# Side-chain replacements in a minibinder against a fimbrial adhesion domain

The target is a fimbrial-type adhesion domain-containing protein from Enterobacterales. The binding site consists mostly of loops, with a few strand residues, and mixes nonpolar side chains with polar groups and exposed backbone.

Target sequence: MKTWKLGRLATLCCLIAASPYSLASDGGTTTLTISGNIIEPDCEINNNQQIMVDFGEVLTTRIDGSNYETPIVYTLKCKDLIRNTLKINLKGNGAPFNSQLFSTDVTGLGIKVYGASKTTIVPNTGALSFTYAENNPPALYAVPVKQTNVSLPNGTFNGSATMVFSYQ

The binder is a helical minibinder of 78 residues that meets the site mainly through its first two helices.

Starting sequence: DLTQQELEYYEALLKLLEGPKNAQLVIKVFRANPDEKNIENFLRLFREKLEKDPEYKKKTEKYLPELEEIYKERKASN

Structure prediction before any mutation:
Amino acid sequence: MKTWKLGRLATLCCLIAASPYSLASDGGTTTLTISGNIIEPDCEINNNQQIMVDFGEVLTTRIDGSNYETPIVYTLKCKDLIRNTLKINLKGNGAPFNSQLFSTDVTGLGIKVYGASKTTIVPNTGALSFTYAENNPPALYAVPVKQTNVSLPNGTFNGSATMVFSYQ
Amino acid sequence: DLTQQELEYYEALLKLLEGPKNAQLVIKVFRANPDEKNIENFLRLFREKLEKDPEYKKKTEKYLPELEEIYKERKASN
């Protein structure tokens, strides 16, 4: 009897369904859902609620990289900071036609996110440095951007990203 | 005096008031925020914009009473 194996390490596969909340608006409105993730420091993002960005009714023929710019509003409360110098990263899928944009469920349509300085926060690699002030997070903006010479379908579009706060 | 970051944040909120769904997000932010100074600063900037920009006023003045009520509640609690 060859029972010299002392045991099997059963790796339990946890299916992590990280489904971002996505609310498609009726009548052709569009949204970008943002989730928060804090590595360190100890912060509460948007009262532990998802951040919703609603572009309103978007005419695909009027998407030019500046129309439909929408501020991203959220709250940030941090406690026990070792310093007030923080940064924001945004994680998510880059658009196939332009990796500076977040992908949407519509081919040829992406979402650009940037701070008040207009510097793009590139998916996964971009960062926005700021100084923490309670209930005064840095202003962020989102805008839809389309691939040139592409006809976009009618209907809603949705994207998602994860906002990550960390020390600088 | 407001910092540059404070001005940018309030300007973002002022822009959001122009859309009805987004205006509700702004109101939610101030209801969740207990800081009297934060809403006082925002209201000062909001009233200045209402005075100077007639088109903005048409879209947004309807939100002033509720925001003033939030401010009065915060002031009464301090």
């Amino acid at each position: 009897m060859k029972t010299w194996k002392l045991g099997r390490l059963a790796t339990l596969c946890c299916l992590i369904a990280a489904s971002p909340y996505s609310l498609a608006s009726d009548g052709g409105t569009t949204t970008l859902t943002i989730s928060g993730n804090i590595i360190e420091p100890d912060c509460e993002i948007n009262n532990n609620q998802q951040i919703m960005v609603d572009f309103g009714e978007v005419l695909t023929t009027r998407i030019d990289g500046s129309n439909y710019e929408t501020p991203i509003v959220y709250t940030l409360k941090c406690k026990d900071l070792i310093r007030n110098t923080l940064k924001i990263n945004l994680k998510g899928n880059g658009a196939p036609f332009n990796s500076q944009l977040f992908s949407t469920d519509v081919t040829g349509l992406g979402i650009k996110v940037y701070g008040a300085s207009k510097t793009t926060i590139v998916p996964n690699t971009g960062a926005l440095s700021f100084t923490y002030a309670e209930n005064n997070p840095p202003a962020l903006y989102a805008v839809p951007v389309k691939q040139t010479n592409v006809s976009l379908p009618n209907g809603t579009f949705n994207g998602s990203a994860t906002m990550v706060f960390s020390y600088q | 005096d407001l910092t540059q970051q404070e001005l940018e944040y309030y300007e973002a909120l002022l822009k959001l008031l122009e859309g009805p769904k987004n205006a509700q997000l702004v109101i939610k932010v101030f209801r969740a925020n207990p800081d009297e100074k934060n809403i006082e600063n925002f209201l000062r900037l909001f009233r200045e914009k209402l005075e100077k920009d007639p088109e903005y006023k048409k879209k947004t003045e309807k939100y002033l009473p509720e925001l003033e009520e939030i401010y009065k509640e915060r002031k009464a609690s301090n």

Every structure here is predicted, and every effect rests on a computed assessment of the interface rather than a measurement. Each step alters the working design, meaning the best variant so far, and only improvements carry forward.

Step 1. Y9S replaces the binder's Tyr9, which rests against target Asn136 and Pro137 from helix 1. Predicted affinity declines steeply from the working design. The variant has no reliable pose, so its contacts are unknown, but serine is probably too small to cover the surface that the ring did.

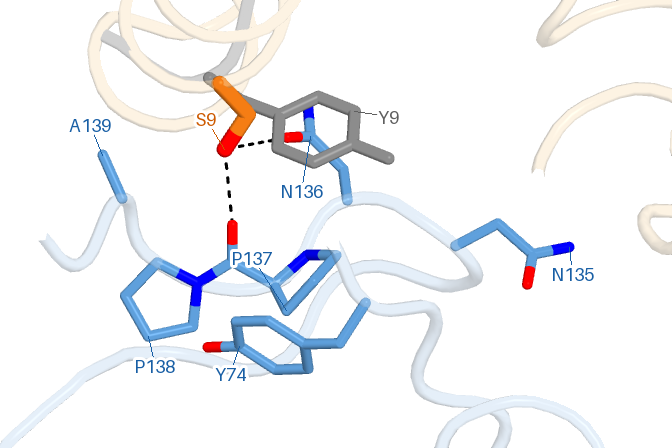
Y9S beside target Asn136 and Pro137, with the old side chain in gray, the new one in orange and target residues in blue. In every panel, a dashed line is a polar contact in that particular model; the text goes by what most predictions agree on, which may be fewer bonds.

Step 2. Q5I and E6W change neighbors on helix 1. Binder Gln5 hydrogen-bonds to the backbone of target Thr131 and Asn136 and touches Pro138, while binder Glu6 lies against target Asn136. The pair leaves the modelled hold much looser, with no dependable placement. Isoleucine cannot make glutamine's side-chain hydrogen bonds, and tryptophan adds considerable bulk, so either could be responsible.

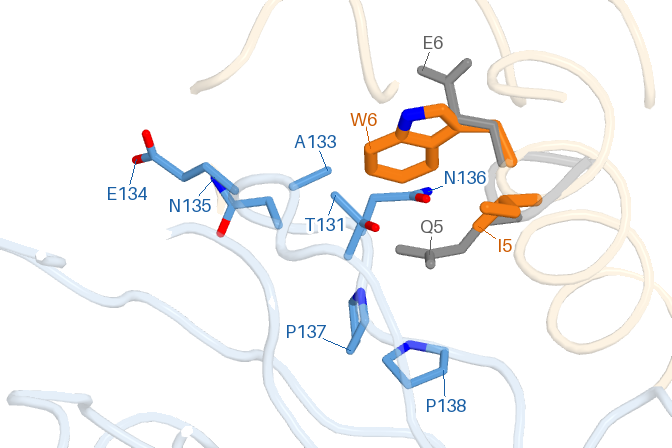
Q5I and E6W, laid onto the earlier pose, near target Thr131, Asn136 and Pro138.

Step 3. N22L replaces binder Asn22 on helix 2, which hydrogen-bonds to the backbone of target Asp54. The variant's predicted grip loosens sharply, and its pose is uncertain. Leucine is close to asparagine in size but nonpolar, so it likely leaves that backbone group without a partner.

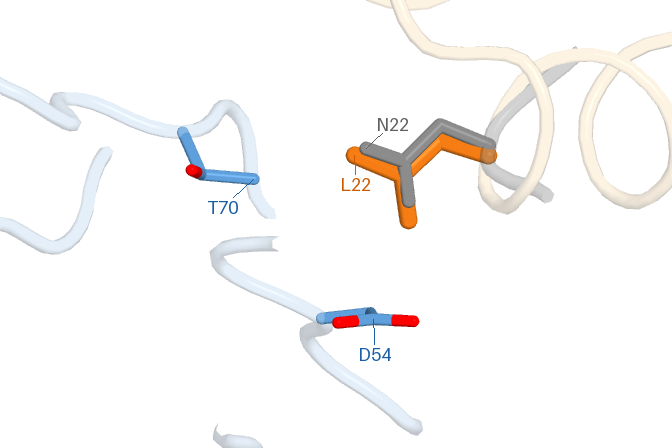
N22L, laid onto the earlier pose, near target Asp54 and Thr70.

Step 4. K15E reverses a charge on helix 1. Binder Lys15 forms a salt bridge with target Glu69, hydrogen-bonds to its backbone and touches target Pro71. Computed affinity falls below that of the working design. The new contacts cannot be read reliably, but exchanging an attraction for two neighboring negative charges is a plausible cause.

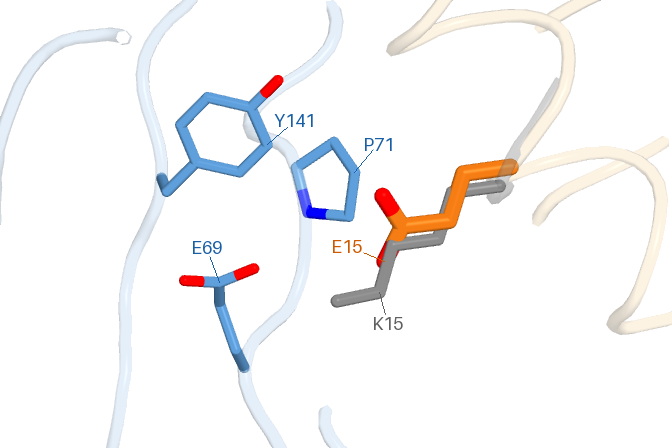
K15E with target Glu69, Pro71 and Tyr141.

Step 5. A12G removes the methyl group of binder Ala12, which sits against target Pro71 and Tyr141. This leaves the predicted hold looser and the binder's position unclear. Glycine offers no side chain for packing, and its flexibility may also destabilize helix 1.

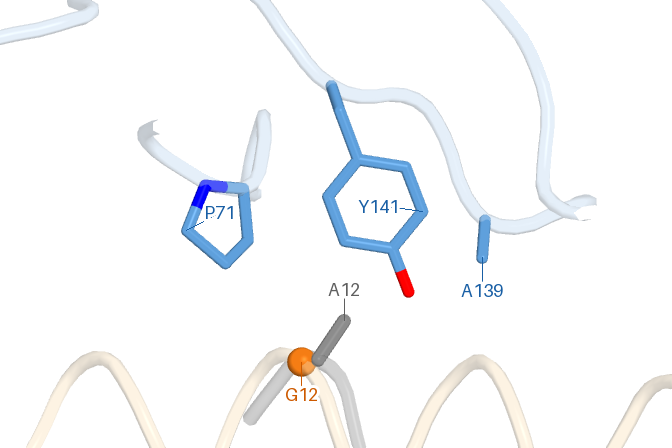
A12G with target Pro71, Ala139 and Tyr141.

Step 6. N22Q lengthens binder Asn22, the partner of the target's Asp54 backbone, by one carbon. The modelled grip loosens, and no trustworthy pose emerges. Glutamine retains the amide, which suggests that this hydrogen bond depends on reach as well as chemistry. The starting sequence is still the working design.

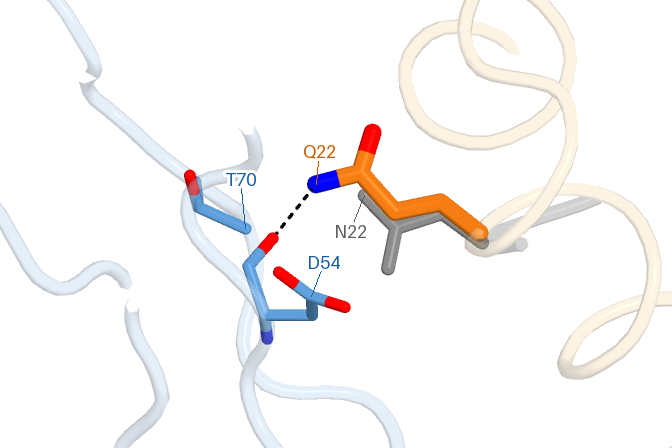
N22Q with target Asp54 and Thr70.

Step 7. L16A shortens binder Leu16, which contacts target Pro71 and Val73 from helix 1. Predicted affinity improves greatly, and the variant becomes the working design. Ala16 touches only Pro71, but helix 2 gains contacts: binder Lys21, Leu25 and Val26 now meet target Asp54, Met52 and Val73, respectively. Meanwhile binder Ala12 leaves target Pro71, and binder Lys15 loses its bond to the target's Glu69 backbone. Leucine may have acted as a wedge that kept helix 2 from settling against the target.

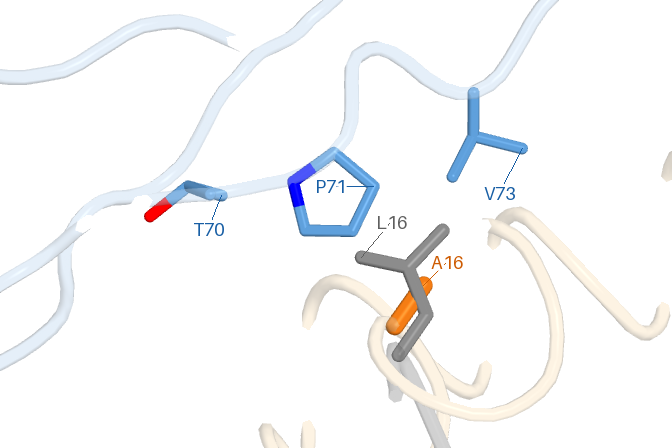
L16A with target Thr70, Pro71 and Val73.

Step 8. Y9S and E18L come together on helix 1. Binder Tyr9 lies against target Asn136 and Pro137, whereas binder Glu18 has no consistent target contact. The replacements leave the computed hold far looser and the pose unresolved. Y9S was costly alone in step 1 and may account for the loss, so the effect of E18L is unknown.

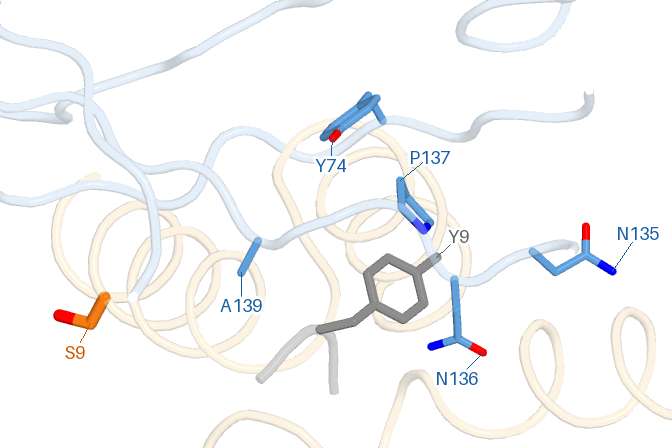
Y9S, laid onto the earlier pose, near target Tyr74, Asn136 and Pro137.

Step 9. A16M puts a long, flexible side chain in place of binder Ala16, which touches target Pro71. The predicted grip loosens greatly, so alanine stays. Methionine reaches target Pro71 and Val73, and binder Ala12 regains Pro71. However, binder Lys21 loses its packing against target Asp54, and binder Leu25 parts from target Met52 and Val73. As with leucine, bulk here seems to buy local contact at the expense of helix 2.

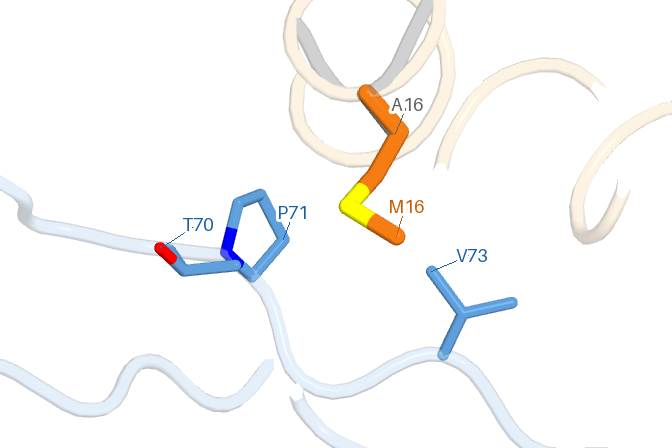
A16M near target Thr70, Pro71 and Val73, with the old binder laid onto the new pose.

Step 10. Y10F removes the hydroxyl from binder Tyr10, a helix 1 residue that only grazes target Asn136. Expected affinity drops far below that of the working design, and the pose is uncertain. So faint a contact does not explain so large a loss.

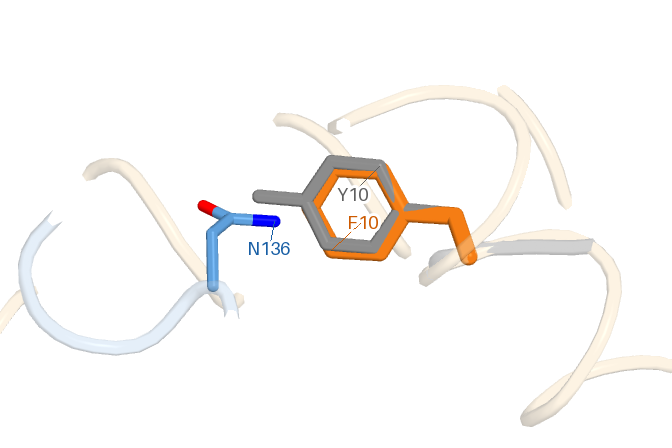
Y10F, laid onto the earlier pose, near target Asn136.

Step 11. L25F enlarges binder Leu25, which meets target Met52 and Val73 from helix 2. The replacement leaves the predicted hold tighter and joins L16A in the working design. Phenylalanine keeps both partners, and binder Asn22 now also nestles against target Asp54. The broad ring probably covers this nonpolar patch more fully.

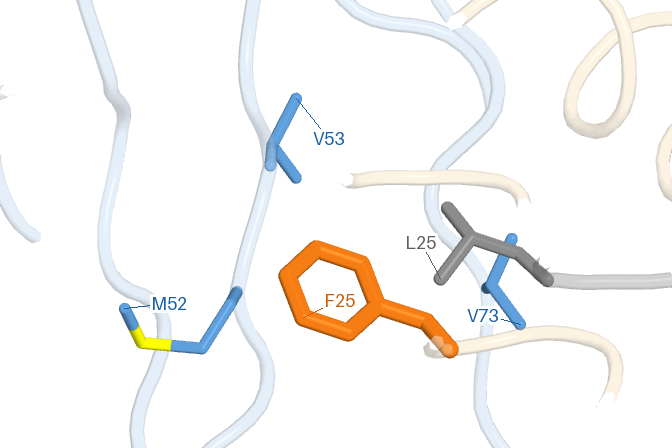
L25F with target Met52, Val53 and Val73.

Step 12. Y9D introduces a short acidic side chain at binder Tyr9. In the current working design, this tyrosine hydrogen-bonds to the backbone of target Tyr74 as well as touching Asn136 and Pro137. The modelled grip loosens sharply, with no clear placement. Aspartate likely lacks both the reach for that bond and a flat face to set against proline.

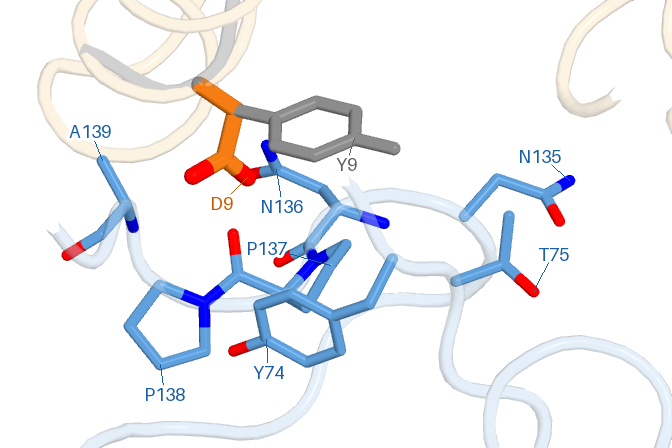
Y9D, laid onto the earlier pose, near target Tyr74, Asn136 and Pro137.

Step 13. A12Y puts a large ring where binder Ala12 touches target Tyr141. Computed affinity declines steeply. No dependable pose is available, but crowding is the likely reason. Taken with A12G, this suggests a space that suits a methyl group and cannot take a ring.

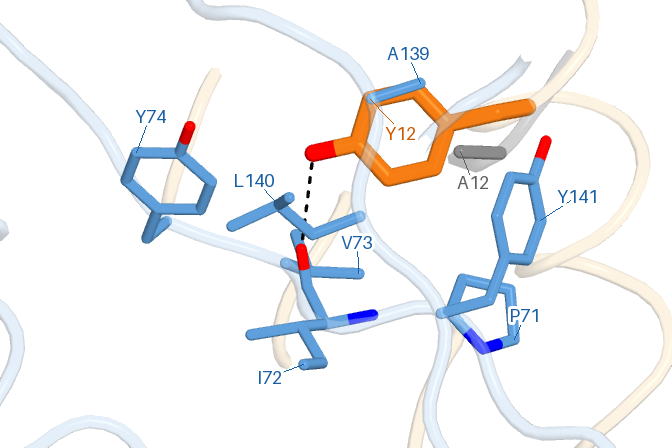
A12Y with target Pro71, Val73, Ala139 and Tyr141.

Step 14. Y9R substitutes a long, positively charged side chain for binder Tyr9, which spans the target's Tyr74 backbone, Asn136 and Pro137. It leaves the predicted hold far looser and the contacts undetermined. Arginine has length and hydrogen-bond donors, yet like serine and aspartate it lacks the aromatic ring that this position appears to need.

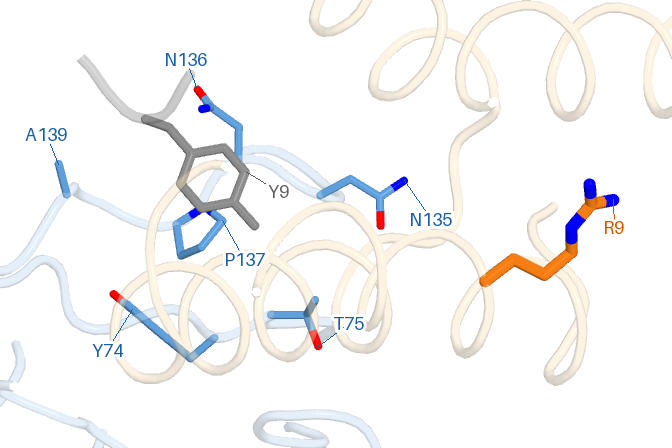
Y9R, laid onto the earlier pose, near target Tyr74, Asn136 and Pro137.

Step 15. N22Y and D35T alter helix 2 and the following loop. Binder Asn22 touches target Asp54 and bonds to its backbone, while binder Asp35 just brushes target Asn135. The expected grip loosens greatly, and the binder cannot be placed reliably. Losing asparagine is a plausible cause given steps 3 and 6, but the two effects cannot be separated.

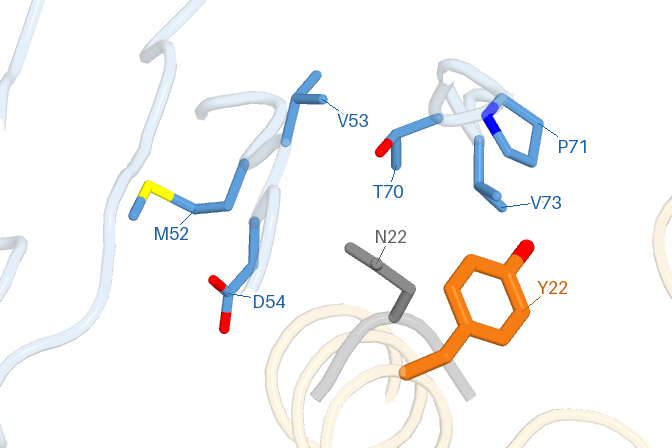
N22Y with target Met52, Asp54, Thr70 and Pro71.

Step 16. E6Q removes a negative charge from helix 1, and A32D adds one to helix 2. Binder Glu6 touches target Asn136 and bonds to it through its own backbone, while binder Ala32 skims target Asn47. Predicted affinity improves, and both replacements are kept. Gln6 and Asp32 make the same contacts as their predecessors. Nearby, binder Gln5 gains packing against target Asn136, and binder Asn33 switches its hydrogen bond from target Asn135 to Asn47 and comes against target Thr75. A small shift in seating may explain the gain, but neither replacement can be credited alone.

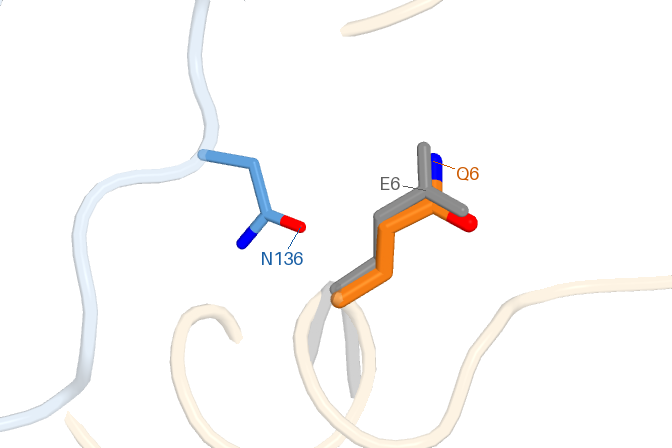
E6Q with target Asn136.

The best design overall carries E6Q, L16A, L25F and A32D. It is predicted to bind far better than the start, and its interface is modelled with confidence.

Final sequence: DLTQQQLEYYEALLKALEGPKNAQFVIKVFRDNPDEKNIENFLRLFREKLEKDPEYKKKTEKYLPELEEIYKERKASN

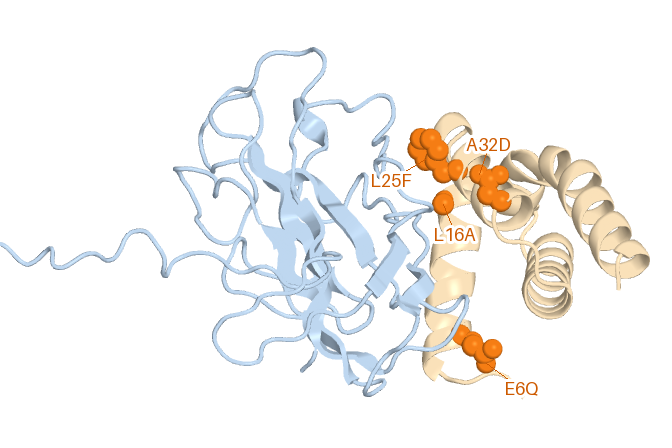
The whole final complex, with the target in pale blue, the binder in pale orange and side chains that differ from the start as orange spheres.

For this target, the predictions favor small side chains where helix 1 passes close and a larger one on helix 2. Alanine suits binder positions 12 and 16, facing target Tyr141 and Pro71, while phenylalanine at binder position 25 covers target Met52 and Val73. Binder Leu13 and Val26 also meet Val73, though neither is varied here.

Around this nonpolar center, the predictions favor side chains that reach the target's backbone: tyrosine at binder position 9 for target Tyr74, with its ring against Pro137, and asparagine at binder position 22 for target Asp54. Binder Gln5 plays a similar role at target Thr131 and Asn136, although it is never changed alone. Lysine is preferred to glutamate at binder position 15, beside target Glu69. Binder Gln6 and Asp32 are supported only as a pair.

On the binder, the predictions argue against long side chains at position 16, glycine or a large ring at 12, an acid at 15, and giving up Tyr9 or Asn22. They also favor keeping the hydroxyl of Tyr10, for reasons its contacts leave open. Above all, they favor a fit that lets both helices reach the target, even when one residue must touch less of it.